# A minibinder on the strands of a DUF3247 protein

The surface this binder covers is a stretch of beta strands and neighbouring loops, with aromatic and aliphatic side chains, exposed backbone and several charged residues. It belongs to a DUF3247 domain-containing protein from Gammaproteobacteria. All structures and binding effects described here are predicted by computation, and none has been measured.

Target sequence: MTEAPQHLYTRQADIARMEALIQQLPDEVSVEIQLADGGSITGTVPARPTVQVFRDADGHEGFNAVVRIDDSKRPNVVHYLWLDRIATVTVLGSS

Starting binder, 64 residues: MTLKELYEASQGASIKELEKILKELEKFGEDANPKDFKGYSKKRLRITIETMIAFLKEMEEAAQ

Predicted starting complex, target first:
């Protein structure tokens, strides 16, 4: 039996980690995102994500965030990711 | 209704509920920014709700 990864967080430490990532993602920031499972996405975050409540099919509640990234290398490609899929954020244009 | 009330209504909302909230949001002017909801403009809230709708639809399609 295979279980889907858990995306509902309730512990204060997990919520604090989400808020720290969100601080790196202000409106319209250009970033390179390193994914926790490998790979990367380069693009623009049009709106800072917010921690929100989600419910699973059984009615259990928890917190997460969804990040929209407009891909900069492939036109018309938009990514919608659970925040927990992000390992590292690198802001582009700083140097 | 205020932008803050629309934001609060979006928490844990279904796709149908989010679509209704989006329609209500479009009644606001583009520079609406309630004094008691700092850091959240109509633009940011619209993108947030659109993001949630798109994401939930992708999850629904992947599940079935």
């Amino acid at each position: 039996m295979t279980e889907a990864p858990q995306h509902l967080y309730t512990r204060q430490a997990d919520i604090a980690r989400m808020e720290a990532l969100i601080q790196q993602l202000p409106d319209e920031v250009s970033v390179e995102i390193q994914l926790a499972d490998g790979g990367s996405i380069t693009g623009t975050v049009p709106a800072r994500p917010t921690v929100q409540v989600f419910r699973d099919a059984d009615g259990h509640e928890g917190f997460n965030a969804v990040v929209r990234i407009d891909d900069s290398k492939r036109p018309n490609v938009v990514h919608y990711l659970w925040l927990d899929r992000i390992a590292t954020v690198t802001v582009l244009g700083s140097s | 209704m205020t932008l803050k009330e629309l934001y609060e209504a979006s928490q844990g909302a279904s796709i149908k509920e989010l679509e209704k909230i989006l329609k209500e949001l479009e009644k606001f002017g583009e520079d609406a920014n309630p004094k008691d909801f700092k850091g959240y403009s109509k633009k940011r809230l619209r993108i947030t709700i659109e993001t949630m709708i798109a994401f939930l639809k992708e999850m629904e399609e992947a599940a079935q």

At the start, the binder's loop after helix 1 lies along target Q52 and V53, while helix 3 runs from target D27 and E28 across to V66, Y80 and W82. Each step makes replacements in the baseline, the best design so far.

## The loop after helix 1 and the face of helix 3

Q: What happens with Y7->T/G12->V, in helix 1 and the loop that follows?

A: The calculation strongly disfavors the pair, and the baseline stays. Binder Y7 only grazes target T50, V51 and Q52, but the backbone of G12 hydrogen-bonds to target R55 and to the backbone of V53. The variant cannot be placed reliably, so its contacts are unknown. Glycine allows close approaches and backbone angles that branched valine resists, which may explain the loss, though Y7 changes too.

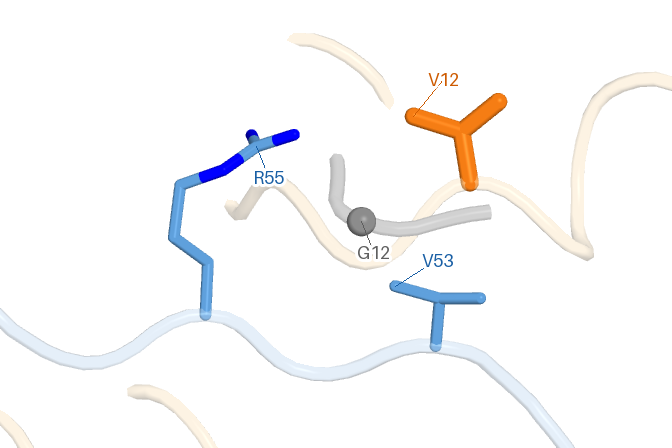
G12->V beside target V53 and R55, with the old side chain gray, the new one orange and target residues blue. In every panel, a dashed line is a polar contact in that particular model; the text counts only contacts that most of the models share.

Q: How does T51->S/F55->V, in helix 3, fare?

A: It is favored by the calculation and becomes the baseline. Binder T51 rests against target V66, R68 and Y80, and serine keeps V66 and Y80. Valine at 55 meets target V66, Y80 and W82, as phenylalanine does. Elsewhere, binder Q11 gains a hydrogen bond to target Q52, binder T48 packs against that same residue, and binder I47 reaches target R68. Smaller side chains may let the helix settle more comfortably, but neither replacement can take the credit alone.

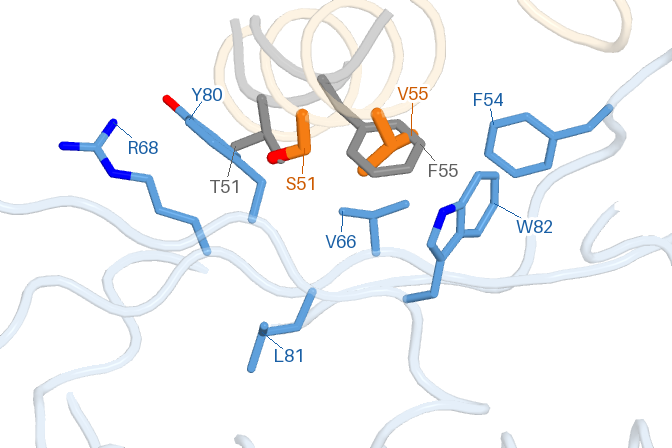
T51->S/F55->V with target F54, V66, R68, Y80, L81 and W82.

## Around the target's acidic edge

Q: What about G29->A/F37->M/K43->W, at two loop positions and early in helix 3?

A: The calculation favors this step, and all three replacements are carried forward. Binder positions 29 and 37 have no lasting target contact before or after. K43 gives up a salt bridge to target E28 and a hydrogen bond to the backbone of P46, while the new tryptophan lies against target P46 and A47, small nonpolar residues that suit a broad ring. Binder K35 now pairs with target E28, and binder Y7 hydrogen-bonds to target Q52. Binder R44 is no longer near the like charge of target R48, although I47 loses its contact with target P46. New packing with the charge pairing preserved plausibly explains the gain, which belongs to the whole set.

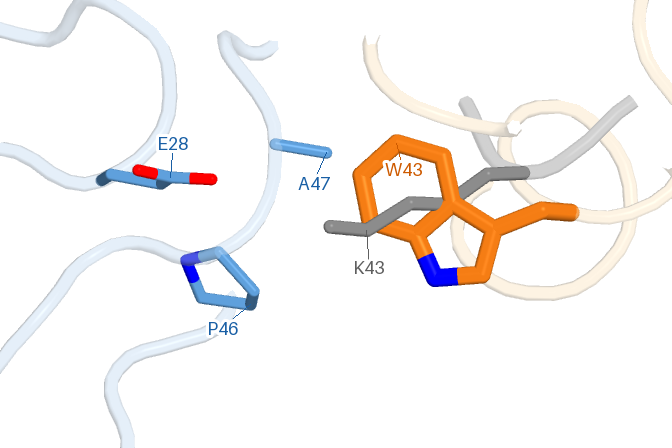
K43->W with target E28, P46 and A47.

Q: Where does K35->I/R44->E/E50->D, in a loop and helix 3, take the design?

A: It is heavily disfavored by the calculation. Isoleucine at 35 loses the salt bridge to target E28. At 44, a salt bridge to target D27 turns into a meeting of negative charges. Binder position 50 only brushes target Y80 with either side chain. The charge reversal is the likeliest cause, although it is not tested alone, and the bond from binder Y7 to target Q52 also disappears.

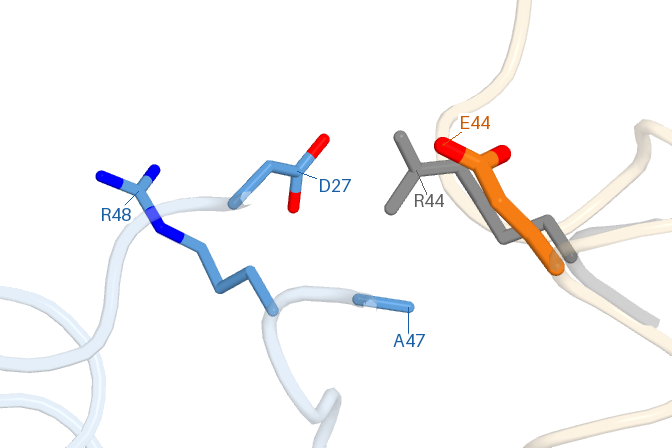
R44->E with target D27, A47 and R48.

## The aromatic patch and the binder's loops

Q: What follows from Q11->M/E50->D/V55->I, in the first loop and helix 3?

A: The calculation disfavors it by a wide margin. Methionine still lies against target Q52 and V53, but lacks the amide with which binder Q11 hydrogen-bonds to Q52 and the V53 backbone. Isoleucine at 55 keeps valine's partners and adds target L81, while D50 loses a faint touch on target Y80. The missing hydrogen bonds offer one explanation, and a poorer fit at 55 another.

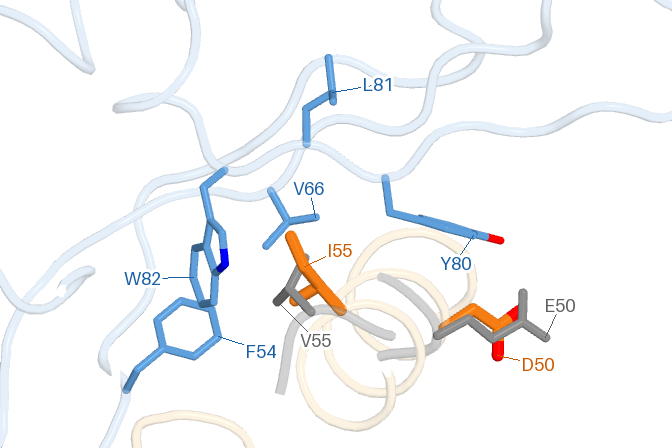
E50->D/V55->I with target F54, V66, Y80, L81 and W82.

Q: And E30->A/I49->L, in a loop and helix 3?

A: The calculation has no clear preference, so the baseline is kept. Neither binder position has a steady partner on the target before or after, which fits the lack of effect.

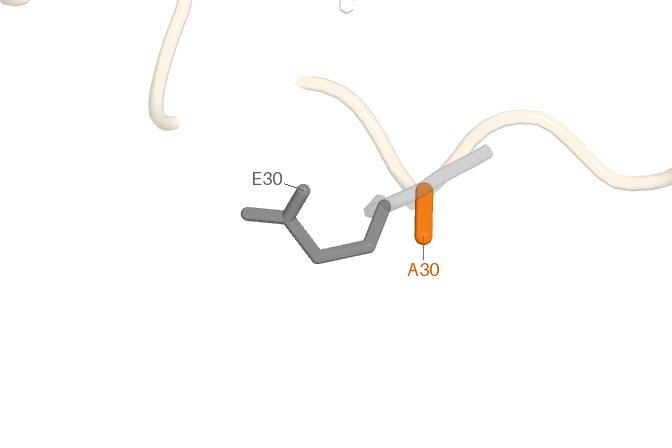
E30->A, with no target residue near enough to draw.

Q: How does the design respond to Q11->E/V55->L?

A: This pair is strongly disfavored by the calculation. Glutamate keeps the bond to the backbone of target V53 but loses the one to Q52, and binder Y7 and T48 also let go of Q52. Leucine at 55 adds target L81, and binder L56 reaches target W82. The extra nonpolar contact apparently fails to make up for the losses around target Q52, or may itself nudge the helix out of place.

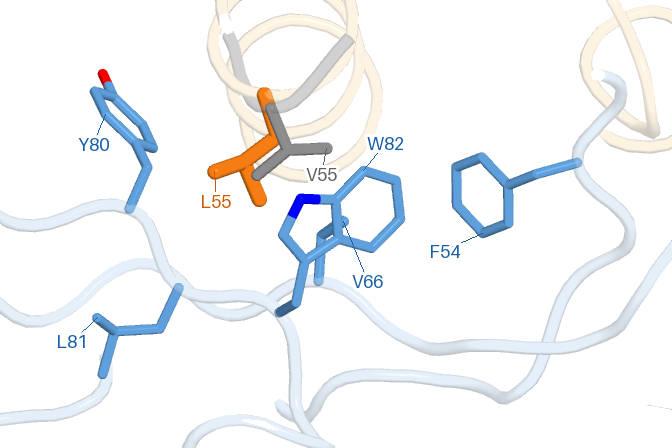
V55->L with target F54, V66, Y80, L81 and W82.

Q: What does K35->D/E58->Q do, in a loop and late in helix 3?

A: It comes out about level in the calculation and is not adopted. Aspartate loses the salt bridge to target E28, and binder W43 slips off target P46. Position 58 skims target Y80 either way. The salt bridge from binder K35 thus appears dispensable, which strengthens the suspicion that R44->E drives the earlier loss.

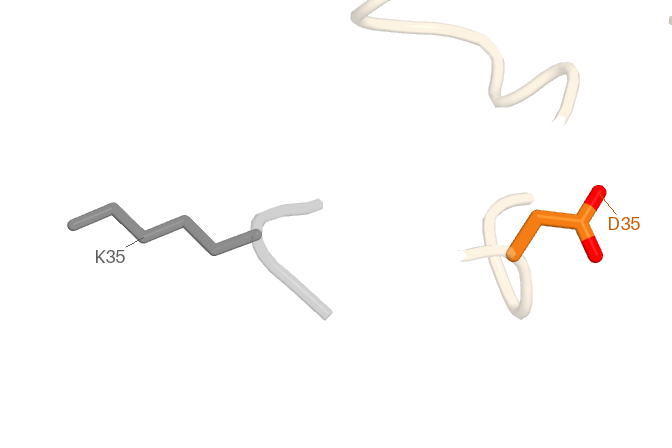
K35->D, with the old binder overlaid on the new pose and no target residue within drawing range.

Q: What comes of V55->N/A62->L, both in helix 3?

A: The calculation sharply disfavors it. Binder V55 sits against target V66, Y80 and W82, whereas asparagine hardly reaches V66. The binder shifts, and its T48 leaves target Q52. Since position 62 stays clear of the target, the probable cause is a polar amide facing a hydrophobic patch.

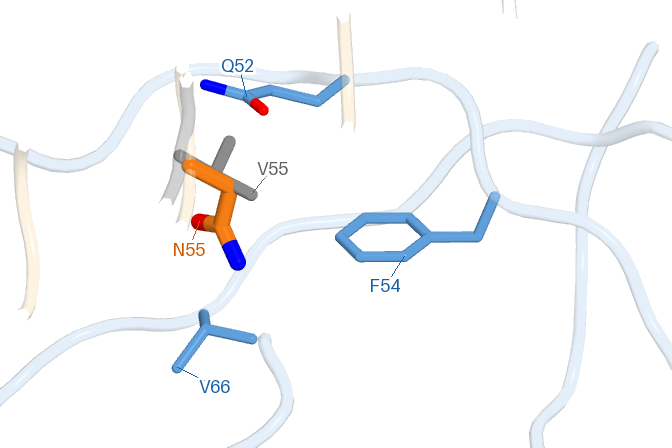
V55->N with target Q52, F54 and V66, the old binder overlaid on the new pose.

Q: How does K35->S/A62->K compare with the baseline?

A: It is neither clearly favored nor disfavored by the calculation, and the baseline stands. Serine loses the pairing with target E28, and lysine at 62 finds no stable partner. Again, a visible salt bridge seems to add little to predicted binding.

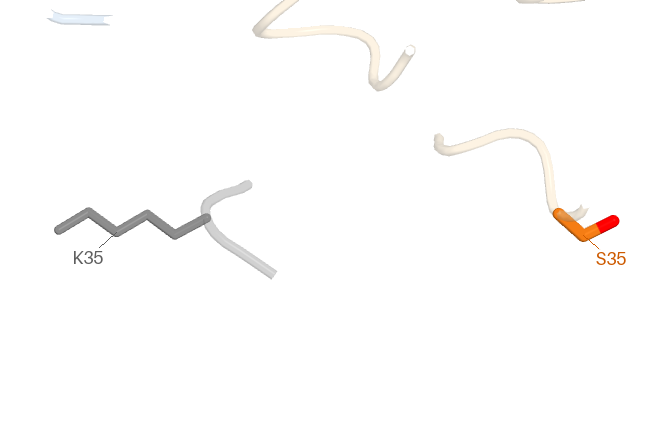
K35->S, with the old binder superposed on the new pose and no target residue close enough to show.

## Along the target strand from Q52 to F54

Q: What is the effect of G12->V/I47->S/S51->W, in the first loop and helix 3?

A: The set is heavily disfavored by the calculation, with no dependable placement on the target. In the baseline, binder G12 bonds to the backbone of target V53, I47 covers target A47, and S51 fits against target V66 and Y80. Valine could distort the loop, serine removes nonpolar surface, and tryptophan may be too bulky. These effects cannot be separated, though both variants carrying G12->V lack a reliable pose.

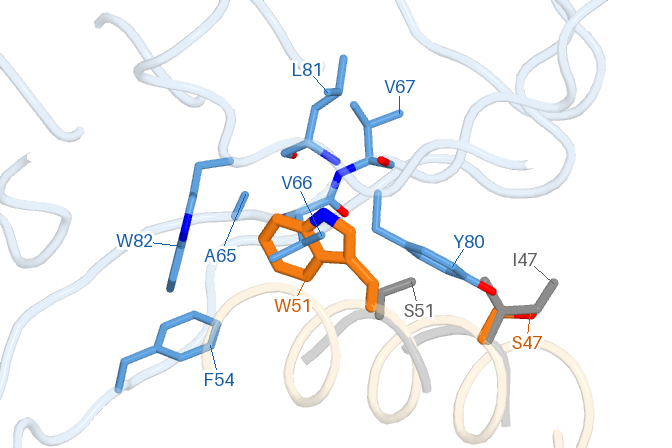
I47->S/S51->W overlaid on the earlier design's pose, with target residues including F54, V66, Y80 and W82.

Q: Within helix 3, what about T48->I/L56->V/E58->Q?

A: The calculation disfavors this step. Binder T48 packs against target Q52, which isoleucine only grazes. Valine at 56 still meets target F54, and position 58 trades a light touch on target Y80 for one on W82. E58->Q also appears in a neutral step, so suspicion falls on 48 or 56.

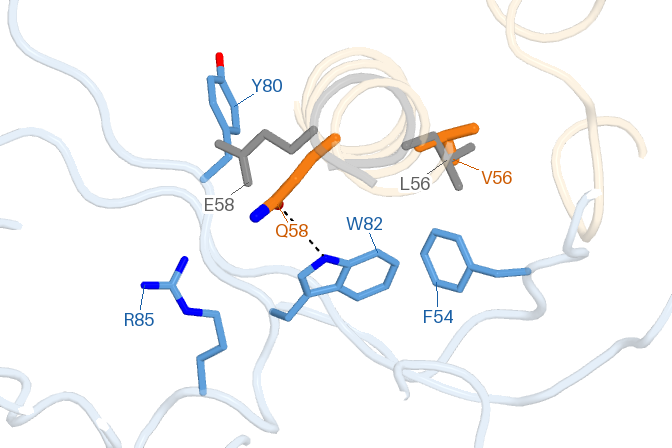
L56->V/E58->Q with target F54, Y80, W82 and R85.

Q: How do the loop replacements Q11->N/K35->E turn out?

A: They are disfavored by the calculation. Asparagine keeps the packing and backbone bond with target V53 but loses Q52, as does binder Y7. Glutamate at 35 leaves target E28. Because aspartate is tolerated at 35, the likelier problem is an amide at 11 that is one carbon too short.

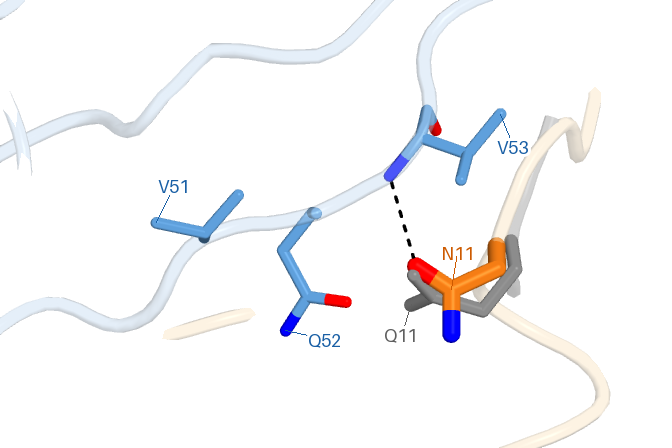
Q11->N with target V51, Q52 and V53.

Q: What happens with Q11->F/G12->K/E58->A?

A: The calculation strongly disfavors the combination. Phenylalanine rests on target Q52 without hydrogen-bonding to it. The backbone pairing with target V53 moves from binder position 12 to 11, leaving lysine merely packed against V53, and A58 has no steady contact. Binder Y7 and T48 lose target Q52, and R44 nears the positive target R48, though I47 regains target P46. A changed loop alignment may be unsettling the wider interface.

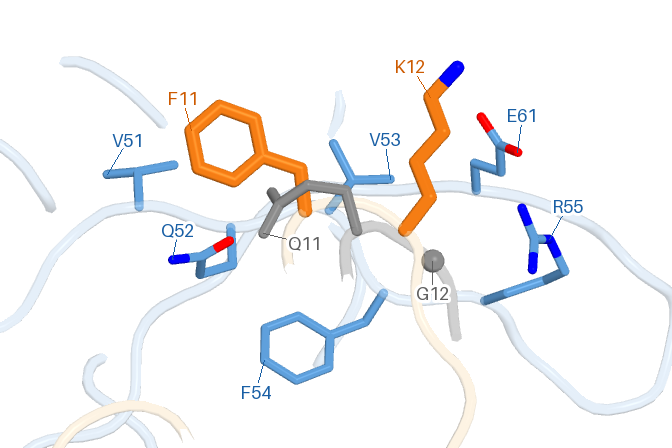
Q11->F/G12->K with target V51, Q52, V53, F54, R55 and E61.

Q: And Y7->R/S10->T/A54->E, in helices 1 and 3?

A: This step is disfavored by the calculation. Arginine loses tyrosine's hydrogen bond to target Q52, and binder T48 loses Q52 too. Threonine at 10, like serine, only skims the strand. Glutamate at 54 still meets target Y80, but brings a charge to a ring that alanine covers with a methyl group. Such costs seem to outweigh new contacts from binder I47 to target P46 and binder M59 to target D56.

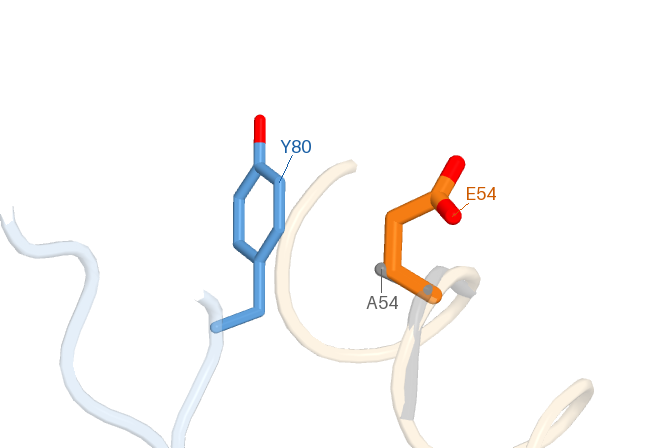
A54->E with target Y80.

Q: What does S10->F/Q11->F/I47->A bring?

A: The calculation disfavors it severely and yields no trustworthy pose. In the baseline, binder S10 brushes target V53, Q11 bonds to target Q52 and V53, and I47 covers target A47. Adjacent rings might crowd the strand while alanine removes packing, but there are no new contacts to confirm this.

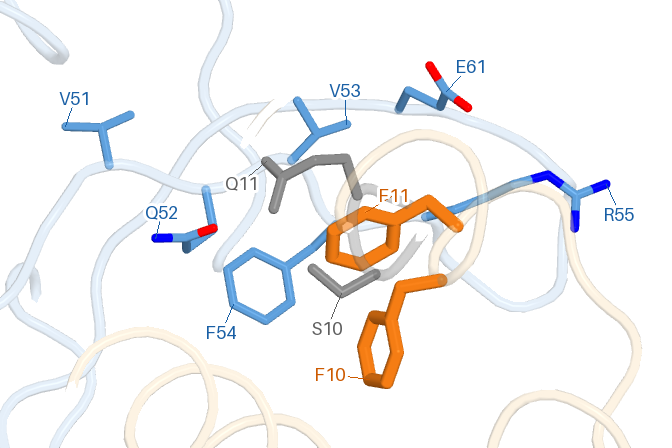
S10->F/Q11->F overlaid on the earlier design's pose, with target residues including Q52, V53, F54 and R55.

## The whole interface

The best design carries G29->A/F37->M/K43->W/T51->S/F55->V. The calculation favors it over the start and predicts its interface with confidence.

Final sequence: MTLKELYEASQGASIKELEKILKELEKFAEDANPKDMKGYSKWRLRITIESMIAVLKEMEEAAQ

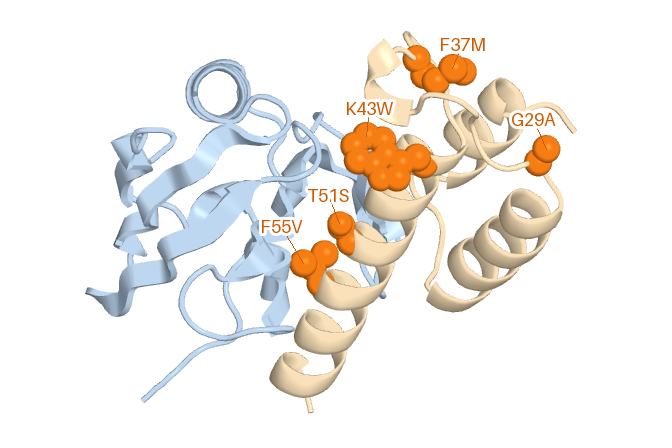
The final complex, with the target pale blue, the binder pale orange and side chains that differ from the start as orange spheres.

What does this target want from a binder? Every step combines replacements, so preferences at single positions are inferences. Along target Q52 and V53, the predictions favor hydrogen bonding, through glutamine at binder position 11 and glycine at 12, supported by the bond from Y7 and the packing of T48.

Over target V66, Y80 and W82, they favor compact binder side chains: serine at 51, alanine at 54 and valine at 55. Binder M52, L56 and M59 extend the nonpolar cover across target F54 and W82. Toward the acidic edge, they favor binder W43 and I47 against the target loop at P46 and A47, and a positive R44 opposite target D27. Binder positions 30, 35, 49, 58 and 62 appear more forgiving.

The predictions argue against designs with bulk at binder positions 12 or 51, a substitute for glutamine at 11, a negative charge at 44 or 54, or a polar side chain at 55.